Designing a minibinder against 4-hydroxybenzoyl-CoA thioesterase

This site on bacterial 4-hydroxybenzoyl-CoA thioesterase asks a binder to satisfy the backbone of an exposed strand, cover the hydrophobic side chains beside it and accommodate nearby basic loops. All structures and binding effects here are computed predictions, not experimental findings.

Target: MTVLTLAETSPARPRFAKQMRVPFSACDPAGIVFFAQYYVMFQNLVDDWVTEGLGIAYGDLLGPRRVGLPTVRFETDFRAISTMGDLITLGLEVEQLGNKSLTLQLMVHGPNGVRVEARQVIVCTNLDTHRSMAFPTDLRDAIETFMATPTESA

Starting binder: MSREELYRKLLERLKKAADKYSKNGNGANVTLTLESAADDDDDDDDYDDEDFFDIFDVLAELLEQ

Computed backbone of the complex, before any changes:
């Protein structure tokens, strides 16, 4: 049976996602995630996304290529707490890709629903001059490919 | 805006968010931005003319304190 079913039922848009267990080091003495630690988690997620999701050597961008991806706006809704030992999933989607900017939708959810939602704006920047620049072609192509791949992953 | 001014603004917003979050554990909404007041109506795709430093670098310094 080789109907187009497999091709037509390809996973919906793959959302880049990473699971992690909430470590003690992210929590206050009551065992609740200190809210600022979510920014660290999101930064690590974006780093992993560029490296693993886009296949772009992030160290090469920052180092010899002198290309940065600084965050210029970060909107965060803290909807529910996370506690030490929770198994959470951090998810990333691209909302919009501009000539020099990138808008991401980020979320953290646990077994019982959404914990945090965020919207991040990144401006591609020359690390020697600190001025905005167009995305390098390989990076732009990787992001466009990510956006065009329809899938829904867990 | 200078990096020092950004650092102070981000620190103040983080302190306000921490107080609100600690009291409720949820319901906090925090916006961190390099932009001034939200009155811009231009194309956001044209982030020209400005030095851009990473909000996350400033946050990392604050968290390592």
């Amino acid at each position: 049976m080789t109907v187009l079913t497999l091709a037509e039922t390809s996973p919906a848009r793959p959302r880049f996602a990473k699971q992690m267990r909430v470590p003690f080091s992210a929590c206050d003495p009551a065992g609740i995630v200190f809210f600022a630690q979510y920014y660290v988690m999101f930064q690590n997620l974006v780093d992993d996304w560029v490296t693993e999701g886009l296949g772009i050597a992030y160290g090469d961008l920052l180092g010899p290529r002198r290309v940065g991806l600084p965050t210029v706006r970060f909107e965060t809704d803290f909807r529910a707490i996370s506690t030490m030992g929770d198994l959470i999933t951090l998810g990333l989607e691209v909302e919009q890709l501009g000539n020099k900017s990138l808008t991401l939708q980020l979320m953290v959810h646990g077994p019982n629903g959404v914990r945090v939602e965020a919207r991040q704006v990144i401006v591609c920047t020359n690390l020697d001059t600190h001025r905005s620049m167009a995305f390098p072609t390989d990076l732009r192509d990787a992001i466009e490919t990510f956006m065009a791949t329809p899938t829904e992953s867990a | 805006m200078s990096r020092e001014e950004l650092y102070r603004k981000l620190l103040e917003r983080l302190k306000k968010a921490a107080d609100k979050y600690s009291k409720n554990g949820n319901g906090a909404n925090v916006t961190l931005t390099l932009e001034s007041a939200a009155d811009d109506d231009d194309d956001d795709d044209d982030y020209d003319d400005e030095d851009f430093f990473d909000i996350f670098d400033v946050l990392a310094e604050l968290l390592e304190q």

The 65-residue binder sets a strand against target V72 to F78, its helices near target F35 and Y39, and an acidic loop near target K100 and H130. Each variant is compared with the parent, the best design so far. Residues belong to the binder unless marked as the target's.

1. D43->F greatly improves the modelled interface and becomes the parent. The loop aspartate has no steady contact, and phenylalanine only grazes target S101, so local packing does not explain the gain. The pose shifts, however, with N29 and V30 replacing G27 and A28 as backbone partners of target F78. The benefit may lie in this new strand register.

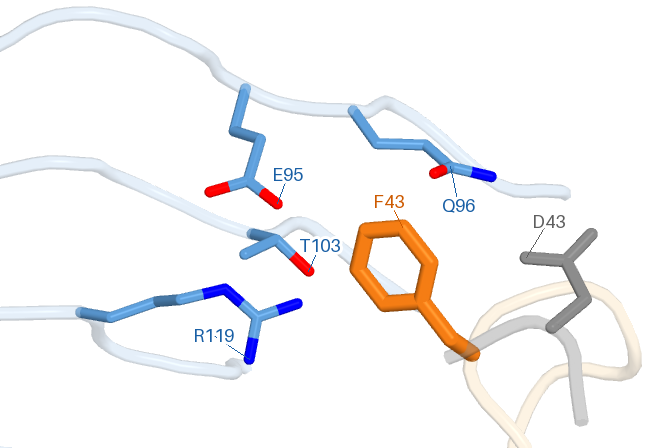
D43->F near target E95, Q96, T103 and R119, with the old binder laid onto the new pose, the old side chain gray, the new one orange and target residues blue. The close-ups each come from a single predicted structure, whose polar contacts are dashed; only those that persist from model to model count as bonds in the text.

2. F52->Q is predicted to impair binding. The loop phenylalanine covers target P70 and V72, whereas glutamine keeps only V72, and Y47 loses its backbone hydrogen bond to target S132. A ring probably suits this nonpolar patch better than a flexible amide.

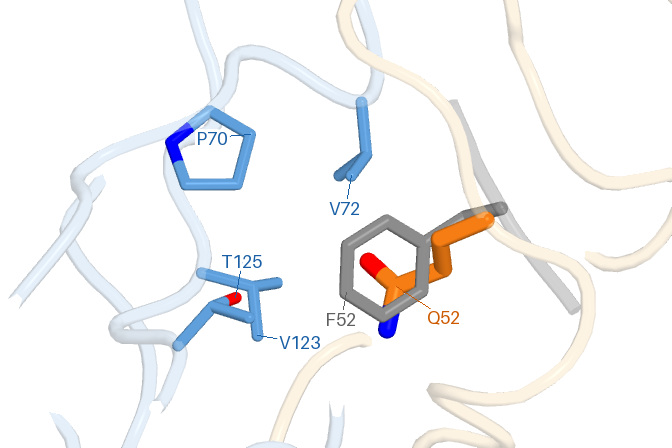
F52->Q beside target P70, V72, V123 and T125.

3. A28->R/D44->A is predicted to be neutral, so the parent stays. Arginine, like alanine, only brushes target F78 and R79, while A44 skims target V123 where aspartate had no steady contact. Neither loop position appears to contribute much in this parent.

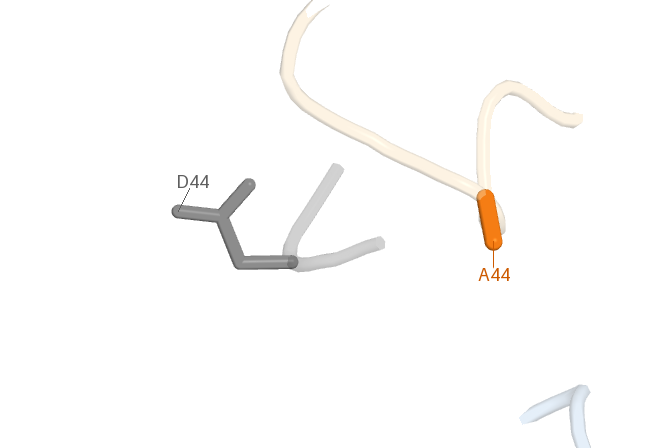
D44->A, with the old binder laid onto the new pose and no target residue close enough to draw.

4. With L32->I/D48->Y, the modelled interface deteriorates. Isoleucine preserves the strand's packing on target F35 and F78 and its pairing with target T76. Tyrosine adds loop packing on target V72 and V123, but neighboring Y47 loses its hold on target V123 and S132. The new ring may simply displace its neighbor, though neither replacement is tested alone.

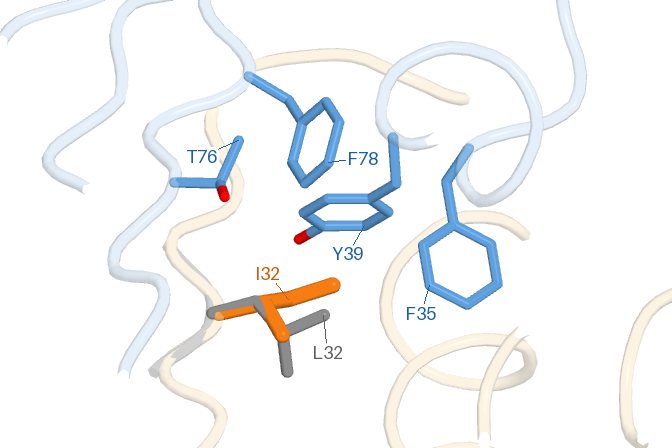
L32->I among target F35, Y39, T76 and F78.

5. V30->L/D40->P/L62->F is predicted to improve binding, and all three are carried forward. On the strand, leucine retains target F78 and also reaches target F35. In the second helix, F62 rests on target F34, F35 and A36, where leucine made only glancing contact. P40, like aspartate, hardly meets target R73. Fuller burial of the aromatic patch is a plausible cause, but the credit cannot be divided.

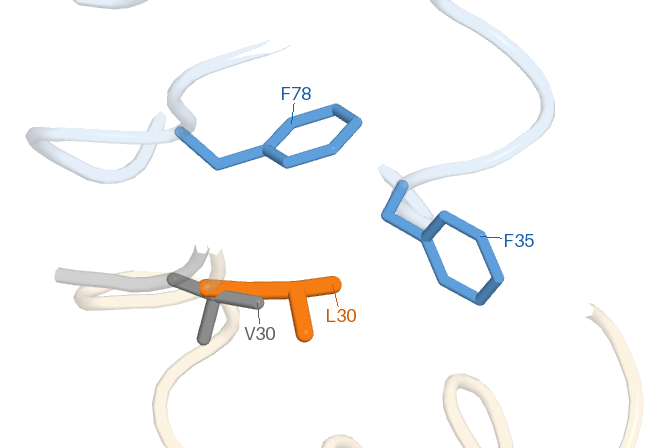
V30->L beside target F35 and F78.

6. T33->L/F56->I is predicted to be strongly deleterious, and no reliable pose emerges. In the parent, strand residue T33 only skims the target, while F56 in the second helix lies against target Y39, Q43, T71 and F74. Beta-branched isoleucine may fit that helical site poorly, but the leucine could also be responsible.

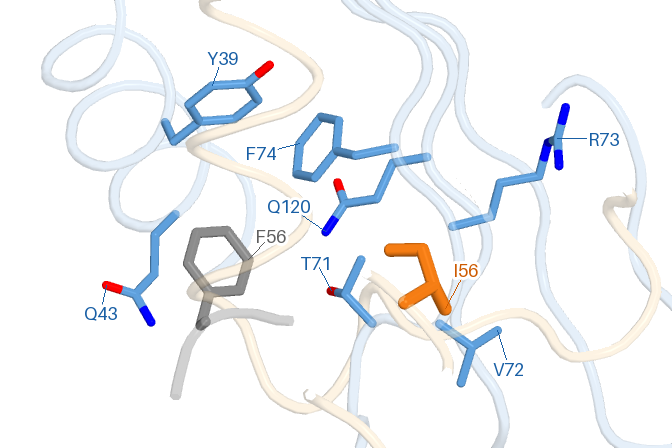
F56->I laid onto the parent's pose, near target Y39, Q43, T71 and F74.

7. The modelled interface deteriorates with T33->N/D49->A. Asparagine gains packing on target R73, and alanine keeps the loop's backbone bond to target H130 while adding contact with target R131. Farther along, pairing with target F78 slips from N29 and L30 back to G27 and A28, and L32 leaves target F35. That slippage may outweigh the local gains.

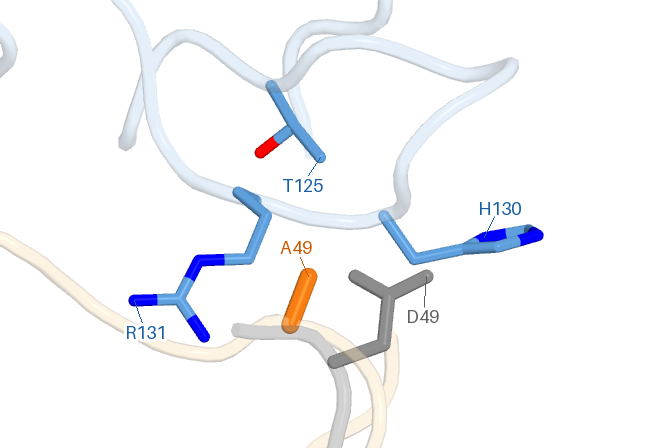
D49->A near target T125, H130 and R131.

8. Y21->W/F56->N is predicted to be beneficial and gives the new parent. In the first helix, tyrosine packs on target F35, whereas the larger indole spans target F34, F35 and F78. N56 gives up target Y39 and F74, keeps target Q43 and hydrogen-bonds to target T71. D48 also gains a salt bridge with target R131. Broader aromatic packing may drive the gain, though it is not isolated.

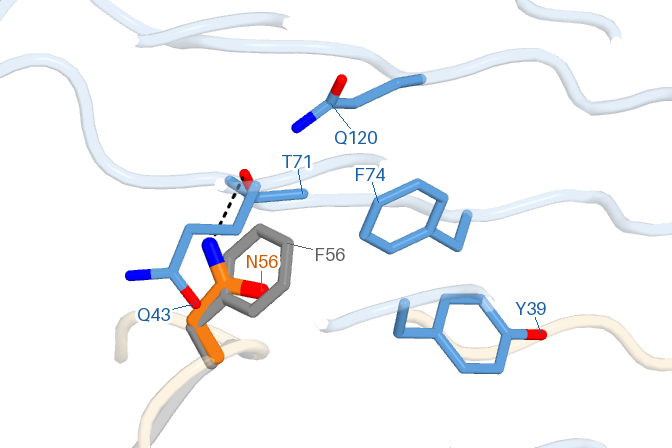
F56->N among target Y39, Q43, T71, F74 and Q120.

9. N56->M leaves the modelled interface essentially unchanged, and asparagine stays. Methionine trades the hydrogen bond to target T71 for packing on target Y39 and F74. This mixed polar and aromatic surface seems to accept either solution.

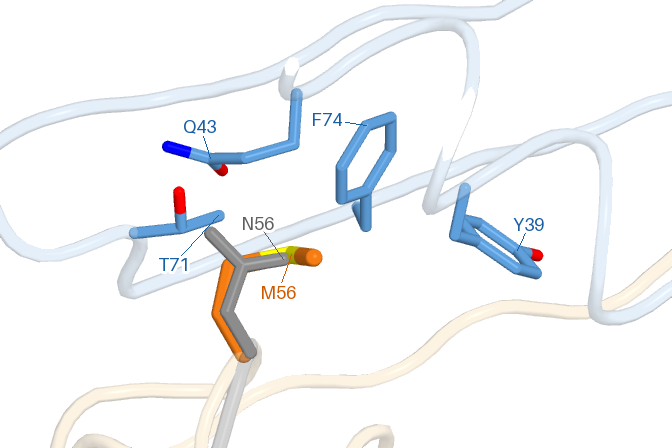
N56->M beside target Y39, Q43, T71 and F74.

10. A18->G is predicted to be neutral. Removing the methyl group from the first helix loses packing on target F34 and leaves a light touch on target F35. That small contact appears dispensable.

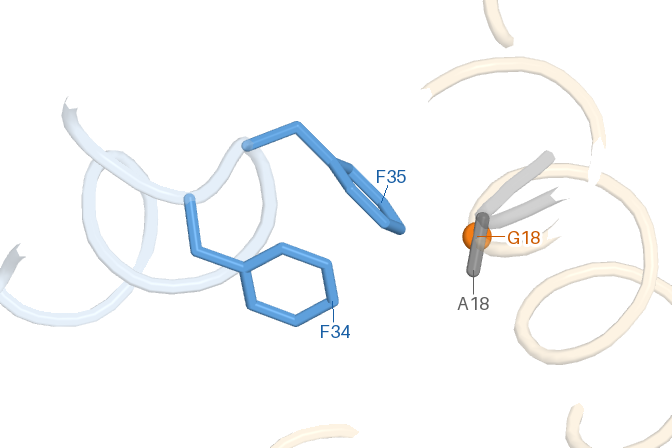
A18->G near target F34 and F35.

11. Predicted binding scarcely changes with T33->S. Both side chains only brush the target strand around F74 and E75, so the threonine methyl probably adds little. Y47 and D49 lose backbone pairing with the target while L32 gains target Y39, with no evident net cost.

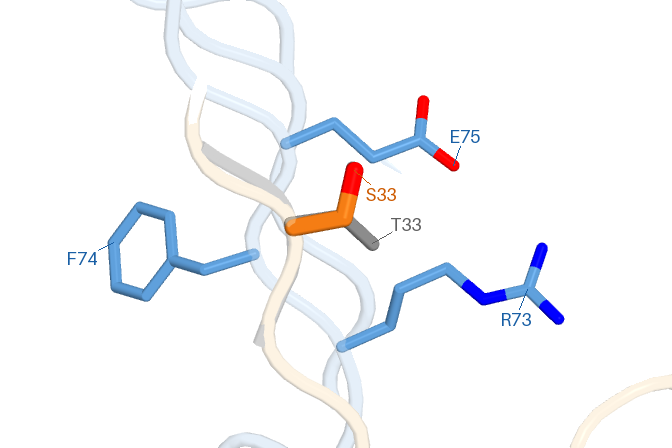
T33->S opposite target R73, F74 and E75.

12. L59->I is also predicted to be neutral. Either isomer packs from the second helix onto target Y39, suggesting that this contact tolerates a change in branching.

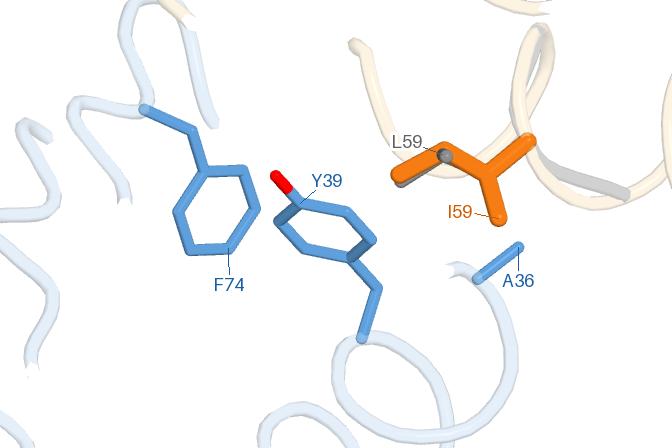
L59->I near target A36, Y39 and F74.

13. F43->E makes no appreciable difference to the modelled interface, and the parent is kept. By now F43 lies on target V72, R73, V121 and V123. Glutamate has no steady contact, and D44 loses contacts with target G98 and N99. The contacts do not explain this tolerance, but it argues against the ring's packing being essential in this parent.

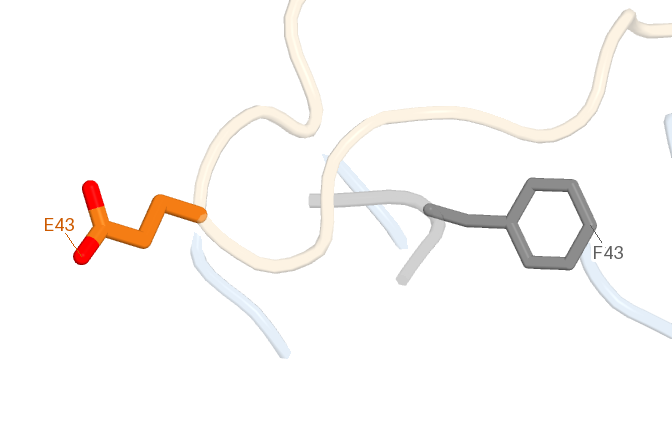
F43->E, with the old binder laid onto the new pose and no target residue close enough to draw.

14. F52->H is predicted to be neutral. Histidine gives up target P70 but keeps target V72, reaches target S132 and hydrogen-bonds to target T125, while E50 gains a salt bridge with target R131. Unlike glutamine earlier, it retains a flat ring, which together with the new polar contacts may compensate.

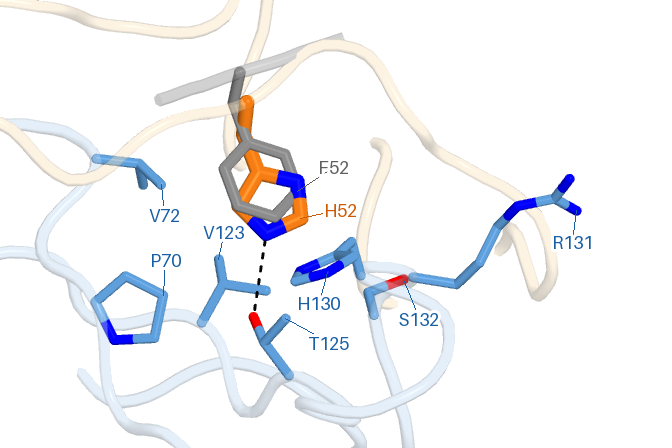
F52->H among target P70, V72, T125 and S132.

15. A17->E/L30->K/D54->Q is predicted to impair binding. Glutamate loosens the first helix's contact with target F35, and lysine keeps the strand's backbone pairing but no longer packs on target F35 or F78. Q54 preserves the aspartate's contacts with target P70 and T71, although N56 loses its hydrogen bond. Placing charges against the aromatic patch is the likeliest cost.

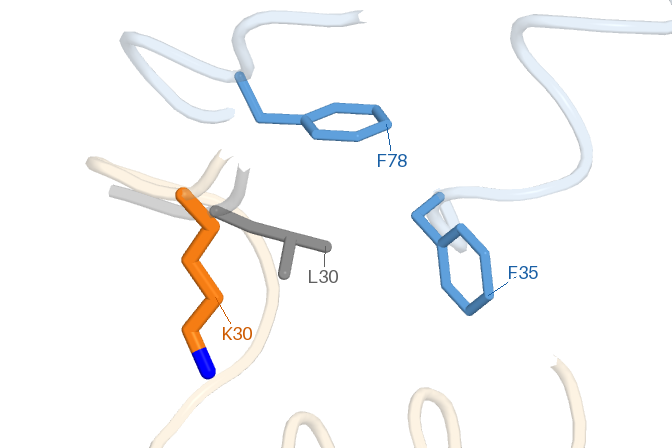
L30->K beside target F35 and F78.

16. G27->V/T31->V/A60->K is predicted to impair binding severely, leaving no credible pose. In the parent, G27 grazes target I81, T31 hydrogen-bonds to target D77, and A60 has no steady contact. Valine lacks the hydroxyl for that bond and could also strain the glycine loop, so the cause is ambiguous.

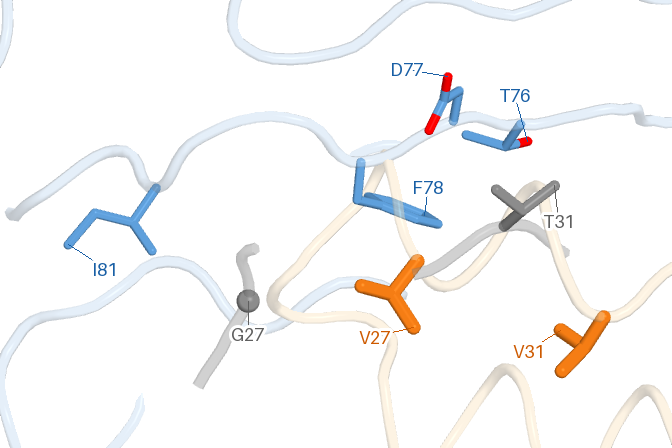
T31->V and G27->V laid onto the parent's pose, near target T76, D77, F78 and I81.

17. T31->V/N56->M/L59->I is predicted to be highly deleterious, again without a dependable pose. The two helix replacements, facing target Q43 and Y39, are each neutral alone. Suspicion therefore falls on losing the T31 hydroxyl that meets target D77, though a combined effect remains possible.

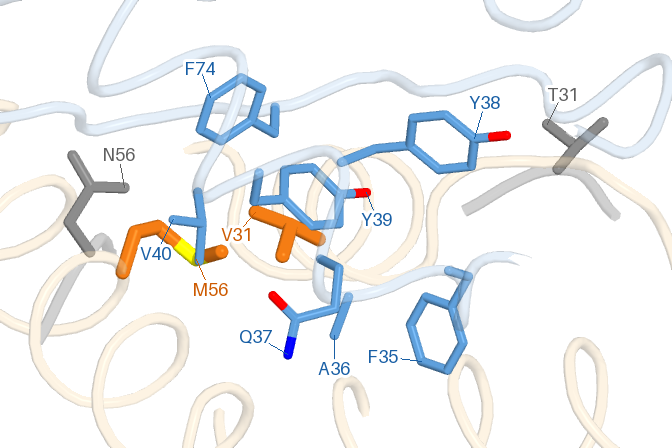
N56->M and T31->V laid onto the parent's pose, with target F35, A36, Y39, V40 and F74.

18. With G27->L/L34->F/D46->I, the modelled interface deteriorates sharply. L27 only brushes target F78, and F34 keeps the strand's pairing with target F74 while adding packing on target Y39. Isoleucine removes the loop's salt bridge to target K100, and Y47 loses pairing with target S132. Both losses also occur separately in neutral variants, so the contacts do not fully explain this drop.

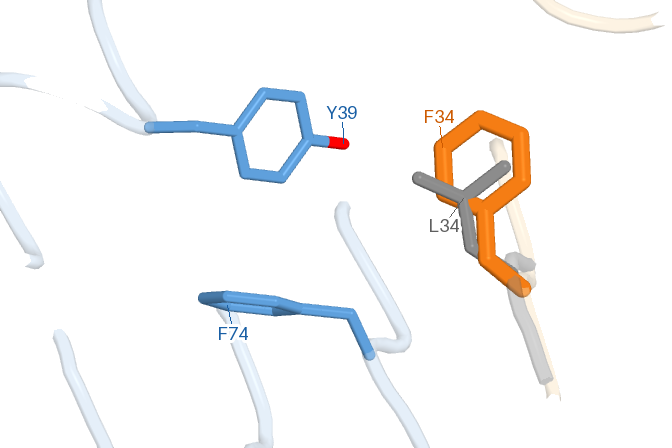
L34->F beside target Y39 and F74.

19. W21->Y/D49->G/L63->K is predicted to impair binding greatly, and the model finds no convincing pose. The replacements shrink the ring over target F34, F35 and F78, loosen the loop that pairs with target H130, and put a charge where leucine covers target F34 and A36. Earlier parents dock with tyrosine, so the other changes probably contribute.

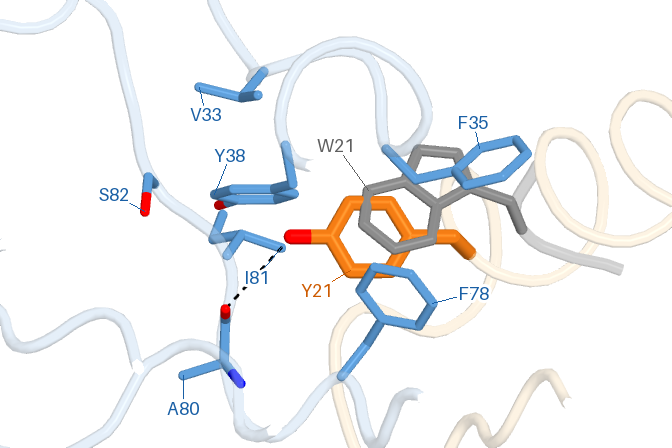
W21->Y laid onto the parent's pose, near target V33, F35, Y38 and F78.

The best design overall is variant 8, which carries Y21->W/V30->L/D40->P/D43->F/F56->N/L62->F. Its modelled interface is confident and greatly improved over the start.

Final binder: MSREELYRKLLERLKKAADKWSKNGNGANLTLTLESAADPDDFDDDYDDEDFFDINDVLAEFLEQ

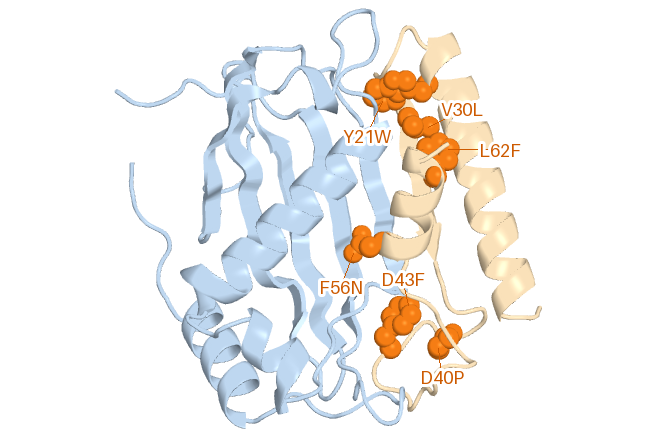
The final complex, with the target pale blue, the binder pale orange and side chains that differ from the start as orange spheres.

The predictions favor a binder strand paired along target V72 to F78, with N29 and L30 meeting target F78 and a hydroxyl at position 31 for target D77. They favor generous hydrophobic cover of target F34, F35 and F78, supplied by W21, L30, L32, F62 and L63. Position 52 appears to prefer a ring over target V72, position 56 accepts asparagine or methionine, and position 59 takes leucine or isoleucine against target Y39. The acidic loop complements target K100 and R131, though its individual contacts seem exchangeable. Phenylalanine at 43 accompanies the favorable shift in pose, but later yields to glutamate without predicted cost.

The predictions disfavor glutamine at 52 and, on the weaker evidence of combined replacements, charges facing the aromatic patch, valine at 31, bulky residues at 27 and changes that pull the strand out of register.